Student: A lysine in one of the target's loops sits amid several antibody side chains. The target is large ribosomal subunit protein uL3c (RPL3) from Bigelowiella natans, and the binder is an antibody Fv.

Target: AAAARASSSALVALPGGRMIEVPHMTKDYRDVKVCSRQRKWEIREHMRDPIKMGLMGTKAGMTTYYDDEGIAHPVTVIALEAGNVVTQVKTKETDGYDAVQLAYKETRDRTIPWPERQHLRKHGNVKAMKHLKEFKIADVSEFTPGQQLKAEELFEVGDLVDVSGTSSGKGFQGSIRRWGMKRGPMSHGSKSHRQHGSIGCSATPSRVYKGLKMAGRMGNERKTVKKLPVMMVNDEEKYIVVRGSVPGKKGTIVELRPTKIVGKHC

Starting design: VH: QVQLVQSGAEVKKPGASVKVSCKASGYTFTDYYMHWVRQAPGQGLEWMGYIEPHGHWEKYNEKFRGKATMTSDTSASTAYMELSSLRSDDTAVYYCARGEIYRSYFDYWGQGTTVTVSS VL: DIVMTQSPSTLSASVGDRVTITCKASQDIDSVVAWYQQKPGKAPKLLISDASSLQSGVPSRFSGSGSGTEFTLTISSLQPDDFATYFCQQYDESPYTFGQGTKLEIK

Co-folded model of the target and the binder:
């Protein structure tokens, strides 16, 4: 008879080809799920706490994690590519609400328009980043432009997070996309080859419409999967592991936010 | 006049660490990223990484992740690179070089710091 | 990673010669290339940025050209001070990478 060979996890490739193995989960995760009286109190206090900061990541893949008792847990590895750098910090005084803008995924300078590069330089001297996303939080005073956020400082094993991203799926019809896009000017003149493939409605495409910067959402829907337990956080190896699935396919950019709604799953 | 002055040559044994400094002058230190480039004896140039001048964050060439640690001190206009767990193949000349944020060619270089690792 | 391949690895020439060094990128990098000169025991010195833009203080006998994947550095009339090693560098995408170098020797 063949003996079953237990494995804690399979190897997962991060962006850039580096391989990691998700370490064996400690039983601390399971203790949290039992929802002791102390745990229930902690959840209630968290719901009263101010909204806290999140991060961005890249879906690297899914694997199966086996606990000490041999129970299989589907987990998603979320890579932390270069970025998670604070740019603009918004306050009620300047912008009417409190938010922290986060830049993620370093990219080539020439792929980012000059005005956006000027924005990044003005707000923290930040390298060209492919994604800018705003996080509305209660207290922005802890954050300064140029600051790099560390996942181990924001999340612990056992924390519940909401993971948002663009799901893979069917695209919408072109008329819907045209209705939903702003009619911004095409900023690139005839001297720029970036205007090839422009969707502008005017006969003279002299500027890039801002709607094209949102084209990554064209044909896809934003989804949020809520209350996913954090299984592992590793800033040194640049990944976070959450239990369950997250929106999108391998390579999808996702946003991790602390869960606002807690308590029910105990 | 832009100038980058590095710390002097170091001779170290395997397993030791070394911290190289790069003092900048003649420009606004916080307007530029500092890069580090290594050159093994008789070899070409290898980019090691950069650090944001306030020291808020850095990026390493994956080849040197875990080997190099870059820091920055704006009050002294000085960047640092520490190499840990030195091995003989870490013997090289290490340069600091100034780069604009969005055009990362290196218009000014330090004089280089020779690090020799021998038993 | 973008690989930069220089040719030739060594070039022998006489004072007054016109020399050309080439650099080929493993992918299209537009014009995002710099050229450096390095003399023995010295730090590299920037000559050319953006494939063709001559740095201040660099003699006009140096010129650069190219776009896409192939780039050249040309010295129109070689001077004694020009015997050194030359490197190309791409800065389109990190990790920023250098060519292996071209040693220019006196014949």
């Amino acid at each position: 008879a063949a003996a079953a060979r237990a494995s804690s996890s399979a190897l997962v490739a991060l962006p850039g080809g580096r391989m990691i193995e998700v370490p064996h989960m400690t039983k601390d995760y399971r203790d949290v799920k039992v929802c002791s009286r102390q745990r229930k109190w902690e959840i209630r206090e968290h719901m009263r706490d101010p909204i806290k900061m999140g991060l961005m990541g890249t879906k690297a893949g899914m694997t199966t994690y086996y606990d000490d008792e041999g129970i299989a847990h589907p987990v998603t590895v979320i890579a932390l590519e270069a970025g998670n750098v604070v740019t603009q910090v918004k306050t009620k005084e300047t912008d009417g609400y409190d938010a922290v803008q986060l830049a993620y995924k370093e990219t080539r300078d020439r792929t980012i328009p000059w005005p956006e590069r000027q924005h990044l330089r003005k707000h923290g001297n930040v390298k060209a980043m492919k994604h800018l996303k705003e996080f509305k939080i209660a207290d922005v005073s802890e954050f300064t432009p140029g600051q790099q956020l560390k996942a181990e400082e924001l999340f612990e094993v056992g924390d519940l997070v909401d993971v948002s991203g663009t799901s893979s799926g069917k695209g919408f019809q072109g008329s819907i996309r045209r209705w939903g896009m702003k009619r911004g000017p095409m900023s690139h003149g005839s001297k720029s080859h970036r205007q090839h493939g422009s969707i502008g409605c005017s006969a003279t495409p002299s500027r890039v419409y801002k709607g094209l910067k949102m084209a990554g959402r064209m044909g896809n829907e934003r989804k949020t999967v809520k209350k996913l337990p954090v299984m592992m956080v590793n800033d040194e190896e640049k990944y976070i592991v959450v239990r369950g699935s997250v929106p999108g396919k391998k390579g999808t950019i996702v946003e991790l936010r602390p869960t606002k709604i807690v308590g029910k799953h105990c | 006049q832009v100038q980058l002055v590095q710390s002097g040559a170091e001779v170290k044994k395997p397993g030791a660490s070394v911290k190289v400094s790069c003092k900048a002058s003649g420009y606004t230190f916080t307007d530029y990223y500092m890069h580090w480039v290594r050159q093994a004896p008789g070899q070409g140039l290898e980019w090691m990484g950069y650090i944001e001048p306030h020291g808020h964050w850095e990026k390493y060439n994956e080849k040197f992740r875990g080997k190099a640690t870059m820091t920055s001190d704006t009050s002294a206009s000085t960047a640092y690179m520490e190499l840990s767990s030195l091995r003989s193949d870490d013997t090289a000349v290490y340069y600091c070089a100034r780069g604009e944020i969005y055009r990362s060619y290196f218009d000014y270089w330090g004089q280089g710091t020779t690090v020799t690792v021998s038993s | 990673d973008i690989v930069m391949t220089q040719s030739p690895s060594t070039l022998s020439a006489s004072v007054g010669d016109r020399v050309t060094i080439t650099c080929k990128a493993s992918q299209d990098i537009d014009s995002v290339v710099a050229w450096y000169q390095q003399k023995p025991g010295k730090a590299p010195k920037l000559l050319i940025s953006d494939a063709s833009s001559l740095q201040s203080g660099v003699p006009s006998r140096f010129s650069g050209s190219g776009s896409g994947t192939e780039f050249t550095l040309t010295i129109s009339s070689l001077q004694p001070d020009d015997f050194a090693t030359y490197f190309c560098q791409q800065y389109d995408e990190s990790p920023y990478t250098f060519g292996q170098g071209t040693k220019l020797e006196i014949k």

How is that lysine held?

Tutor: It is K127, numbering each chain sequentially. VH Y33, Y50, W57, I101 and Y102 lie against it, while VH S104 and VL Y96 hydrogen-bond to it. Nearby, acidic VL residues meet target R108 and R110. All structures here are computer models, and the effects on binding are predicted from them, not measured.

Student: What does VH Y50Q do in the first round?

Tutor: It ranks about the same, so the start remains the running best. Tyrosine hydrogen-bonds to target E106 and touches K127, whereas glutamine has no lasting contact. The binder shifts, and new hydrogen bonds from VH E52 and W57 to target N125 may compensate.

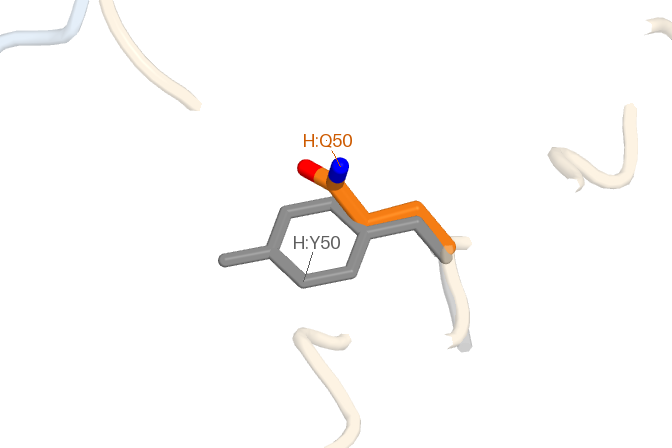
VH Y50Q, with the old binder laid onto the new pose: old side chain gray, new orange, and target residues, blue in other close-ups, too distant to draw. In every panel, a dashed line is a polar contact in that particular model; only those that persist from model to model count as bonds in the text.

Student: And VH R103S?

Tutor: This is a better predicted binder and becomes the running best. Either side chain only grazes target D109, so direct contacts explain little. VH I101 gains contact with target V126, suggesting that serine lets CDR-H3 settle differently.

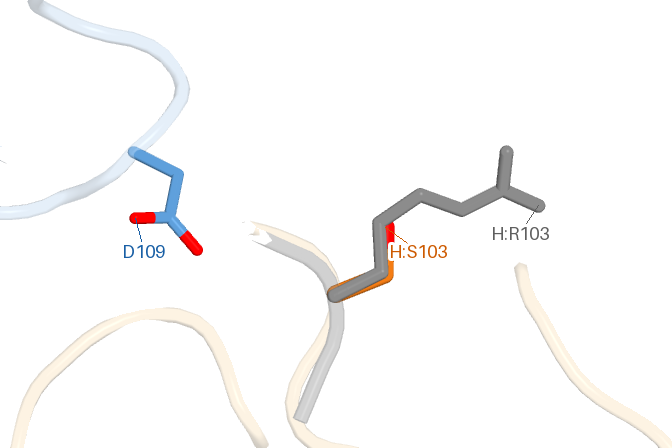
VH R103S beside target D109.

Student: What about VH T30Q+E58L?

Tutor: Predicted binding is essentially unchanged, and neither mutation is kept. VH position 30 bonds to target N125 through its backbone, which glutamine preserves. VH position 58 hardly reaches target Q148 as either glutamate or leucine.

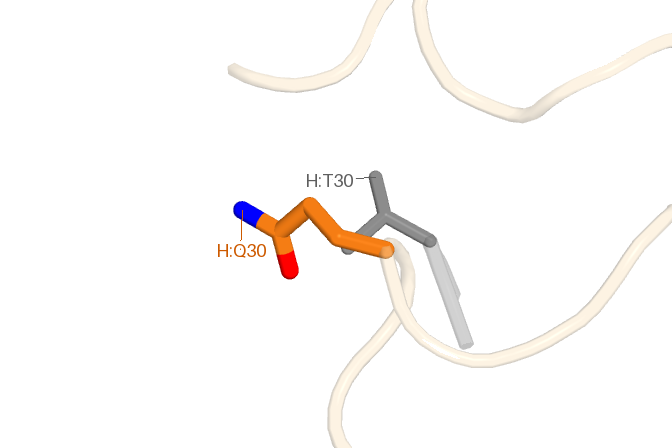
VH T30Q, with no target residue near enough to draw.

Student: How does VH I101Y+Y102F with VL D30Q fare?

Tutor: It ranks far lower and is dropped. In the running best, VH I101 rests against target R121 and N125 through K127, VH Y102 hydrogen-bonds to the backbone of target R117, R121 and V126, and VL D30 touches target R110. The variant cannot be placed reliably. Losing the tyrosine hydroxyl is a plausible cause, but this round cannot separate the mutations.

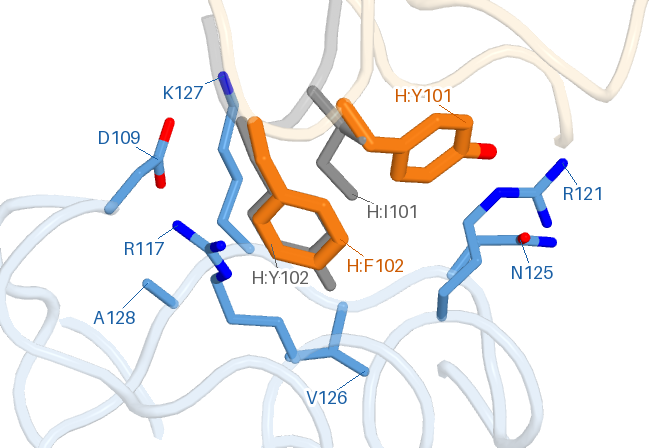
VH I101Y+Y102F with target D109, R117, R121 and N125 through A128.

Student: And VH P53Q+H56T+W57D?

Tutor: Predicted binding is far weaker, so the running best stands. Beforehand, VH P53 skims target N125, VH H56 bonds to the backbone of target G146, and VH W57 covers target V85, V126 and Q148. Afterward, no dependable pose emerges. Aspartate may suit those valines poorly, or losing proline may reshape CDR-H2.

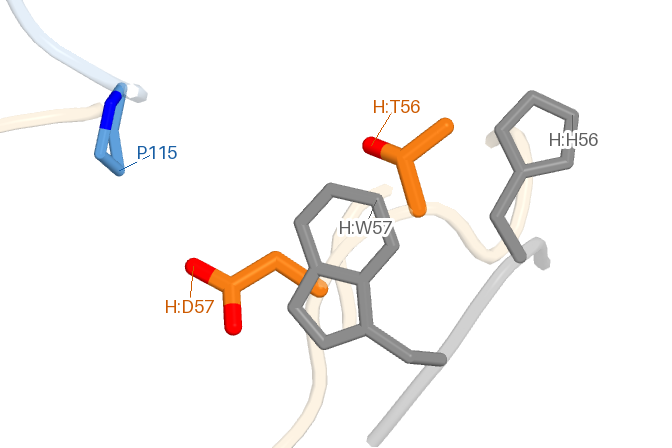
VH H56T+W57D with target P115, the old binder laid onto the new pose.

Student: What happens with VH W57Y+I101L and VL V32Y?

Tutor: The design ranks higher, and all three enter the running best. VH Y57 keeps an aromatic ring against target V85 and Q148, touches M129 and adds a hydrogen bond to E106. VH L101 retains the backbone bond to target K127. VL Y32 lies against target R110, which valine scarcely reaches. The added contacts probably outweigh a few lost elsewhere, though no single mutation can take the credit.

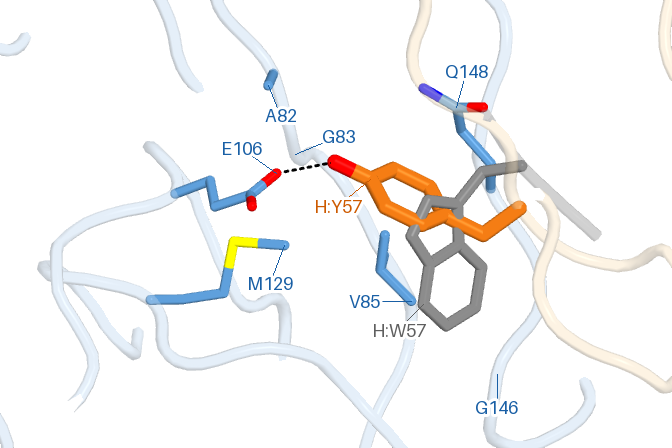
VH W57Y among target residues including V85, E106, M129 and Q148.

Student: What does VH G55S do?

Tutor: It makes a far poorer predicted binder and is discarded. Glycine has no stable target contact here, yet with serine the pose becomes uncertain, so lost contacts do not explain it.

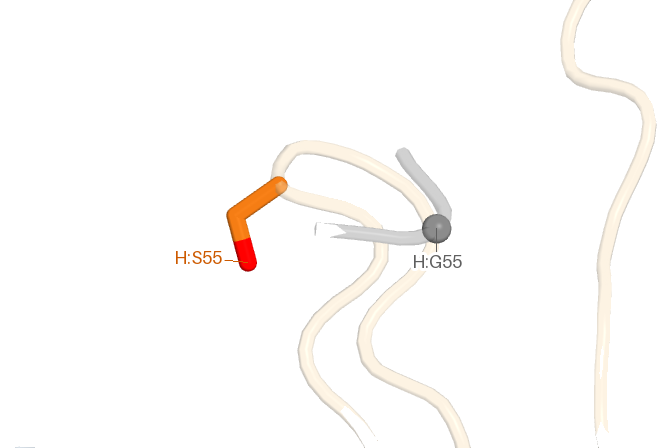
VH G55S, the old binder laid onto the new pose, with no target residue close enough to show.

Student: And VH G55N?

Tutor: That also ranks far below the running best, again without a trustworthy pose, so glycine stays. Since both replacements fare alike, CDR-H2 may need a backbone shape that glycine adopts easily, or may lack room for a side chain.

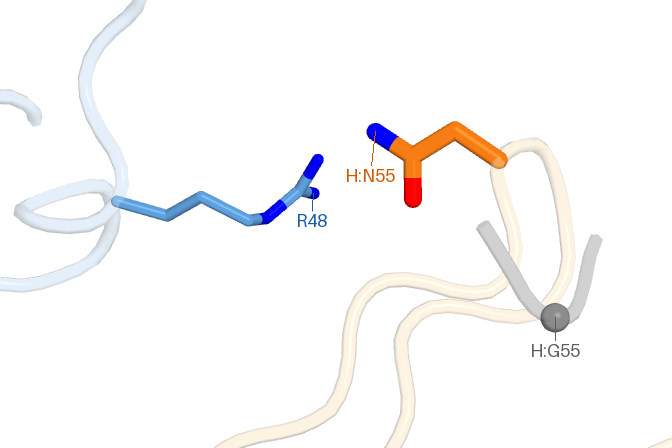
VH G55N with target R48, the old binder laid onto the new pose.

Student: How about VH Y102L?

Tutor: Predicted binding is far weaker, and tyrosine is retained. It nestles among target D109, R117, R121, K127 and A128 while hydrogen-bonding to the target backbone. Leucine has neither ring nor hydroxyl, and the model finds no convincing placement. Together with the earlier variant containing phenylalanine, this suggests that both features may matter.

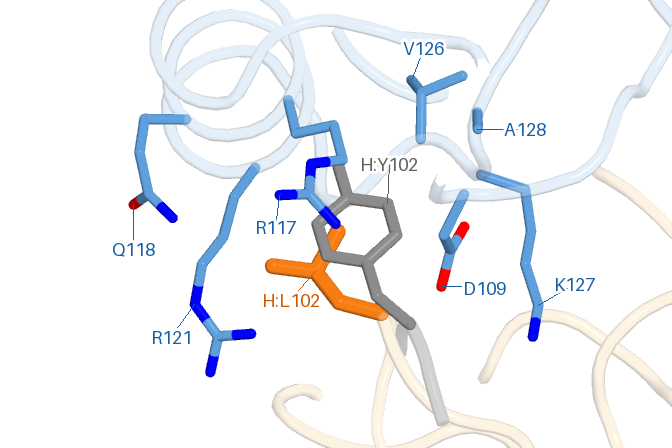
VH Y102L with target residues including D109, R117, R121, V126 and K127.

Student: What comes of VH E52N?

Tutor: Predicted binding is stronger, giving a new running best. Glutamate only brushes target N125, whereas asparagine hydrogen-bonds to the backbone of G124 and N125. An amide can donate to backbone carbonyls, which a carboxylate cannot, and that likely helps. VH D31 and Y33 also gain bonds to this target loop, although VH Y102 loses its bond to target R121.

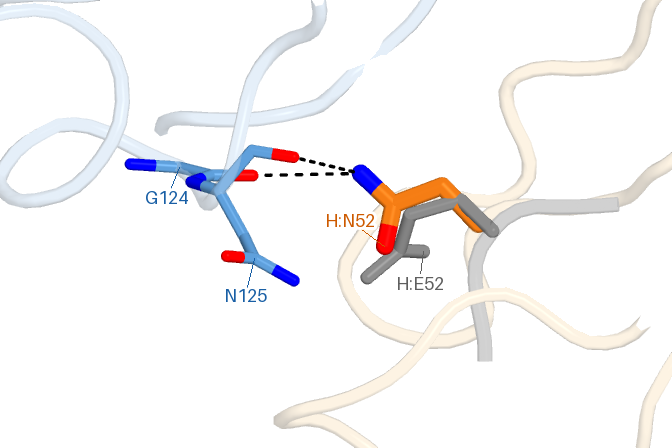
VH E52N beside target G124 and N125.

Student: And VH H54T?

Tutor: It ranks slightly higher and is carried forward. Threonine stays against target G124 but gives up histidine's hydrogen bond to the backbone of target P145. The contacts do not account for the small gain.

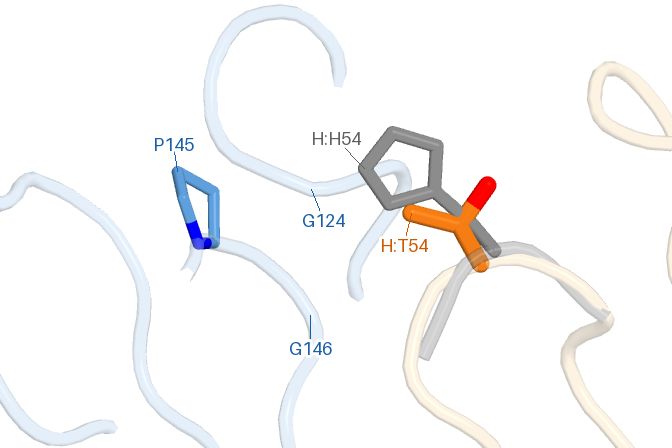
VH H54T with target G124, P145 and G146.

Student: How does VH Y33L compare?

Tutor: It is roughly level with the running best, which keeps tyrosine. Leucine still touches target K127 but loses the hydrogen bonds to the backbone of N125 and K127. New bonds elsewhere, from VH Y57 to target G83 and VH R65 to target E236, may offset that.

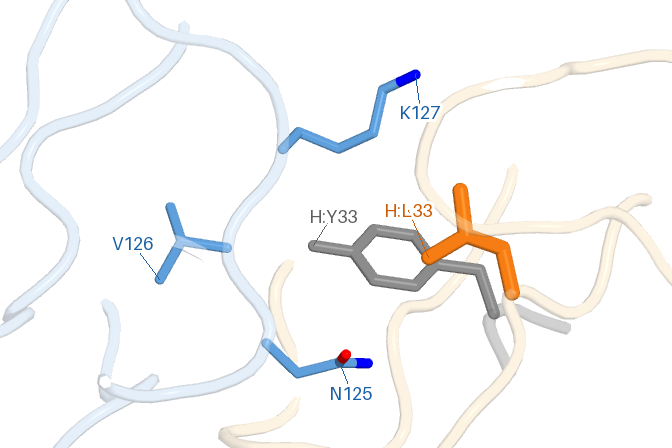
VH Y33L with target N125, V126 and K127.

Student: What about VH D31S+Y50E?

Tutor: The pair gives a slightly poorer predicted binder and is left behind. VH S31 preserves the backbone bond to target N125. VH E50 forms a salt bridge with target K127, but puts negative charge beside target E106, tyrosine's former hydrogen-bond partner. Since neutral glutamine is tolerated here in the starting design, repulsion is a reasonable guess, though the mutation is not tested alone.

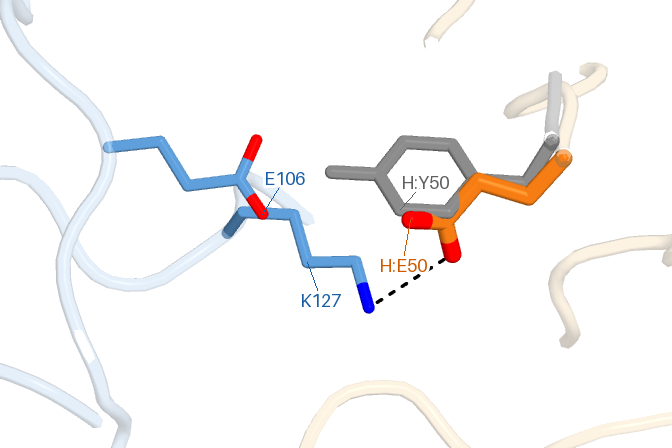
VH Y50E with target E106 and K127.

Student: And VH L101W?

Tutor: It ranks lower, so leucine stays. Tryptophan keeps leucine's contacts, reaches target R117 and bonds to the backbone of V126. However, VH Y102 loses its hold on target D109 and R117. The larger ring seems to gain contacts by crowding a more valuable neighbor.

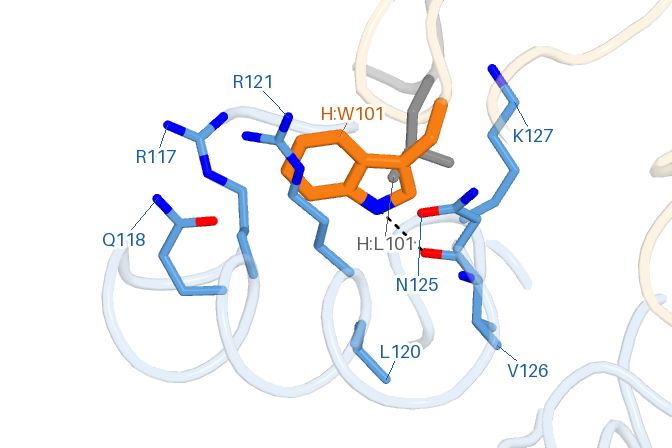
VH L101W with target residues including R117, R121, N125, V126 and K127.

Student: Which design is best overall?

Tutor: The one carrying VH E52N+H54T+W57Y+I101L+R103S and VL V32Y. It is a far better predicted binder than the start, with a confidently modelled interface.

Final design: VH: QVQLVQSGAEVKKPGASVKVSCKASGYTFTDYYMHWVRQAPGQGLEWMGYINPTGHYEKYNEKFRGKATMTSDTSASTAYMELSSLRSDDTAVYYCARGELYSSYFDYWGQGTTVTVSS VL: DIVMTQSPSTLSASVGDRVTITCKASQDIDSYVAWYQQKPGKAPKLLISDASSLQSGVPSRFSGSGSGTEFTLTISSLQPDDFATYFCQQYDESPYTFGQGTKLEIK

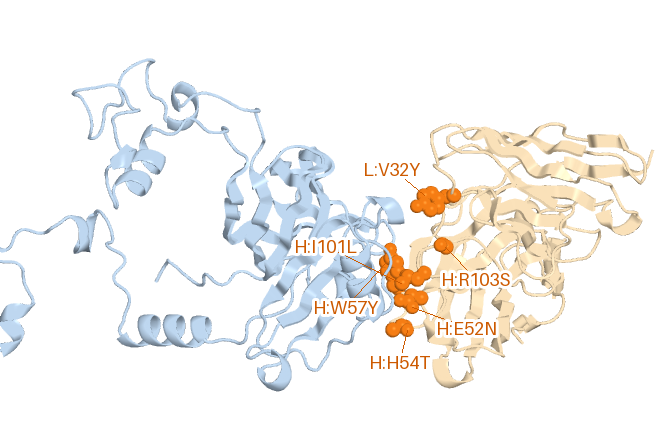
The final complex, with the target pale blue, the binder pale orange and side chains that differ from the start as orange spheres.

Student: So what does this target want from a binder?

Tutor: The predictions favor a close fit around the target loop from G124 to A128, with hydrogen bonds to its backbone. That means tyrosine at VH 102, a medium aliphatic side chain at VH 101 and asparagine at VH 52. They also favor glycine at VH 55, whose backbone bonds to target Q148 in the final model, serine over arginine at VH 103 and, slightly, threonine at VH 54.

Around that core, the best-ranked design sets an aromatic ring at VH 57 against target V85 and M129, and pairs VH K59 with target E106. VL Y32 and acidic residues such as VL D92 meet the target's R108 and R110 patch. VH 30, 33, 50 and 58 tolerate the uncharged replacements tried.

The predictions disfavor adding a side chain at VH 55, replacing VH Y102 or crowding it from VH 101. Less certainly, because those mutations come in combinations, they also disfavor acidic residues at VH 50 and 57, near target E106.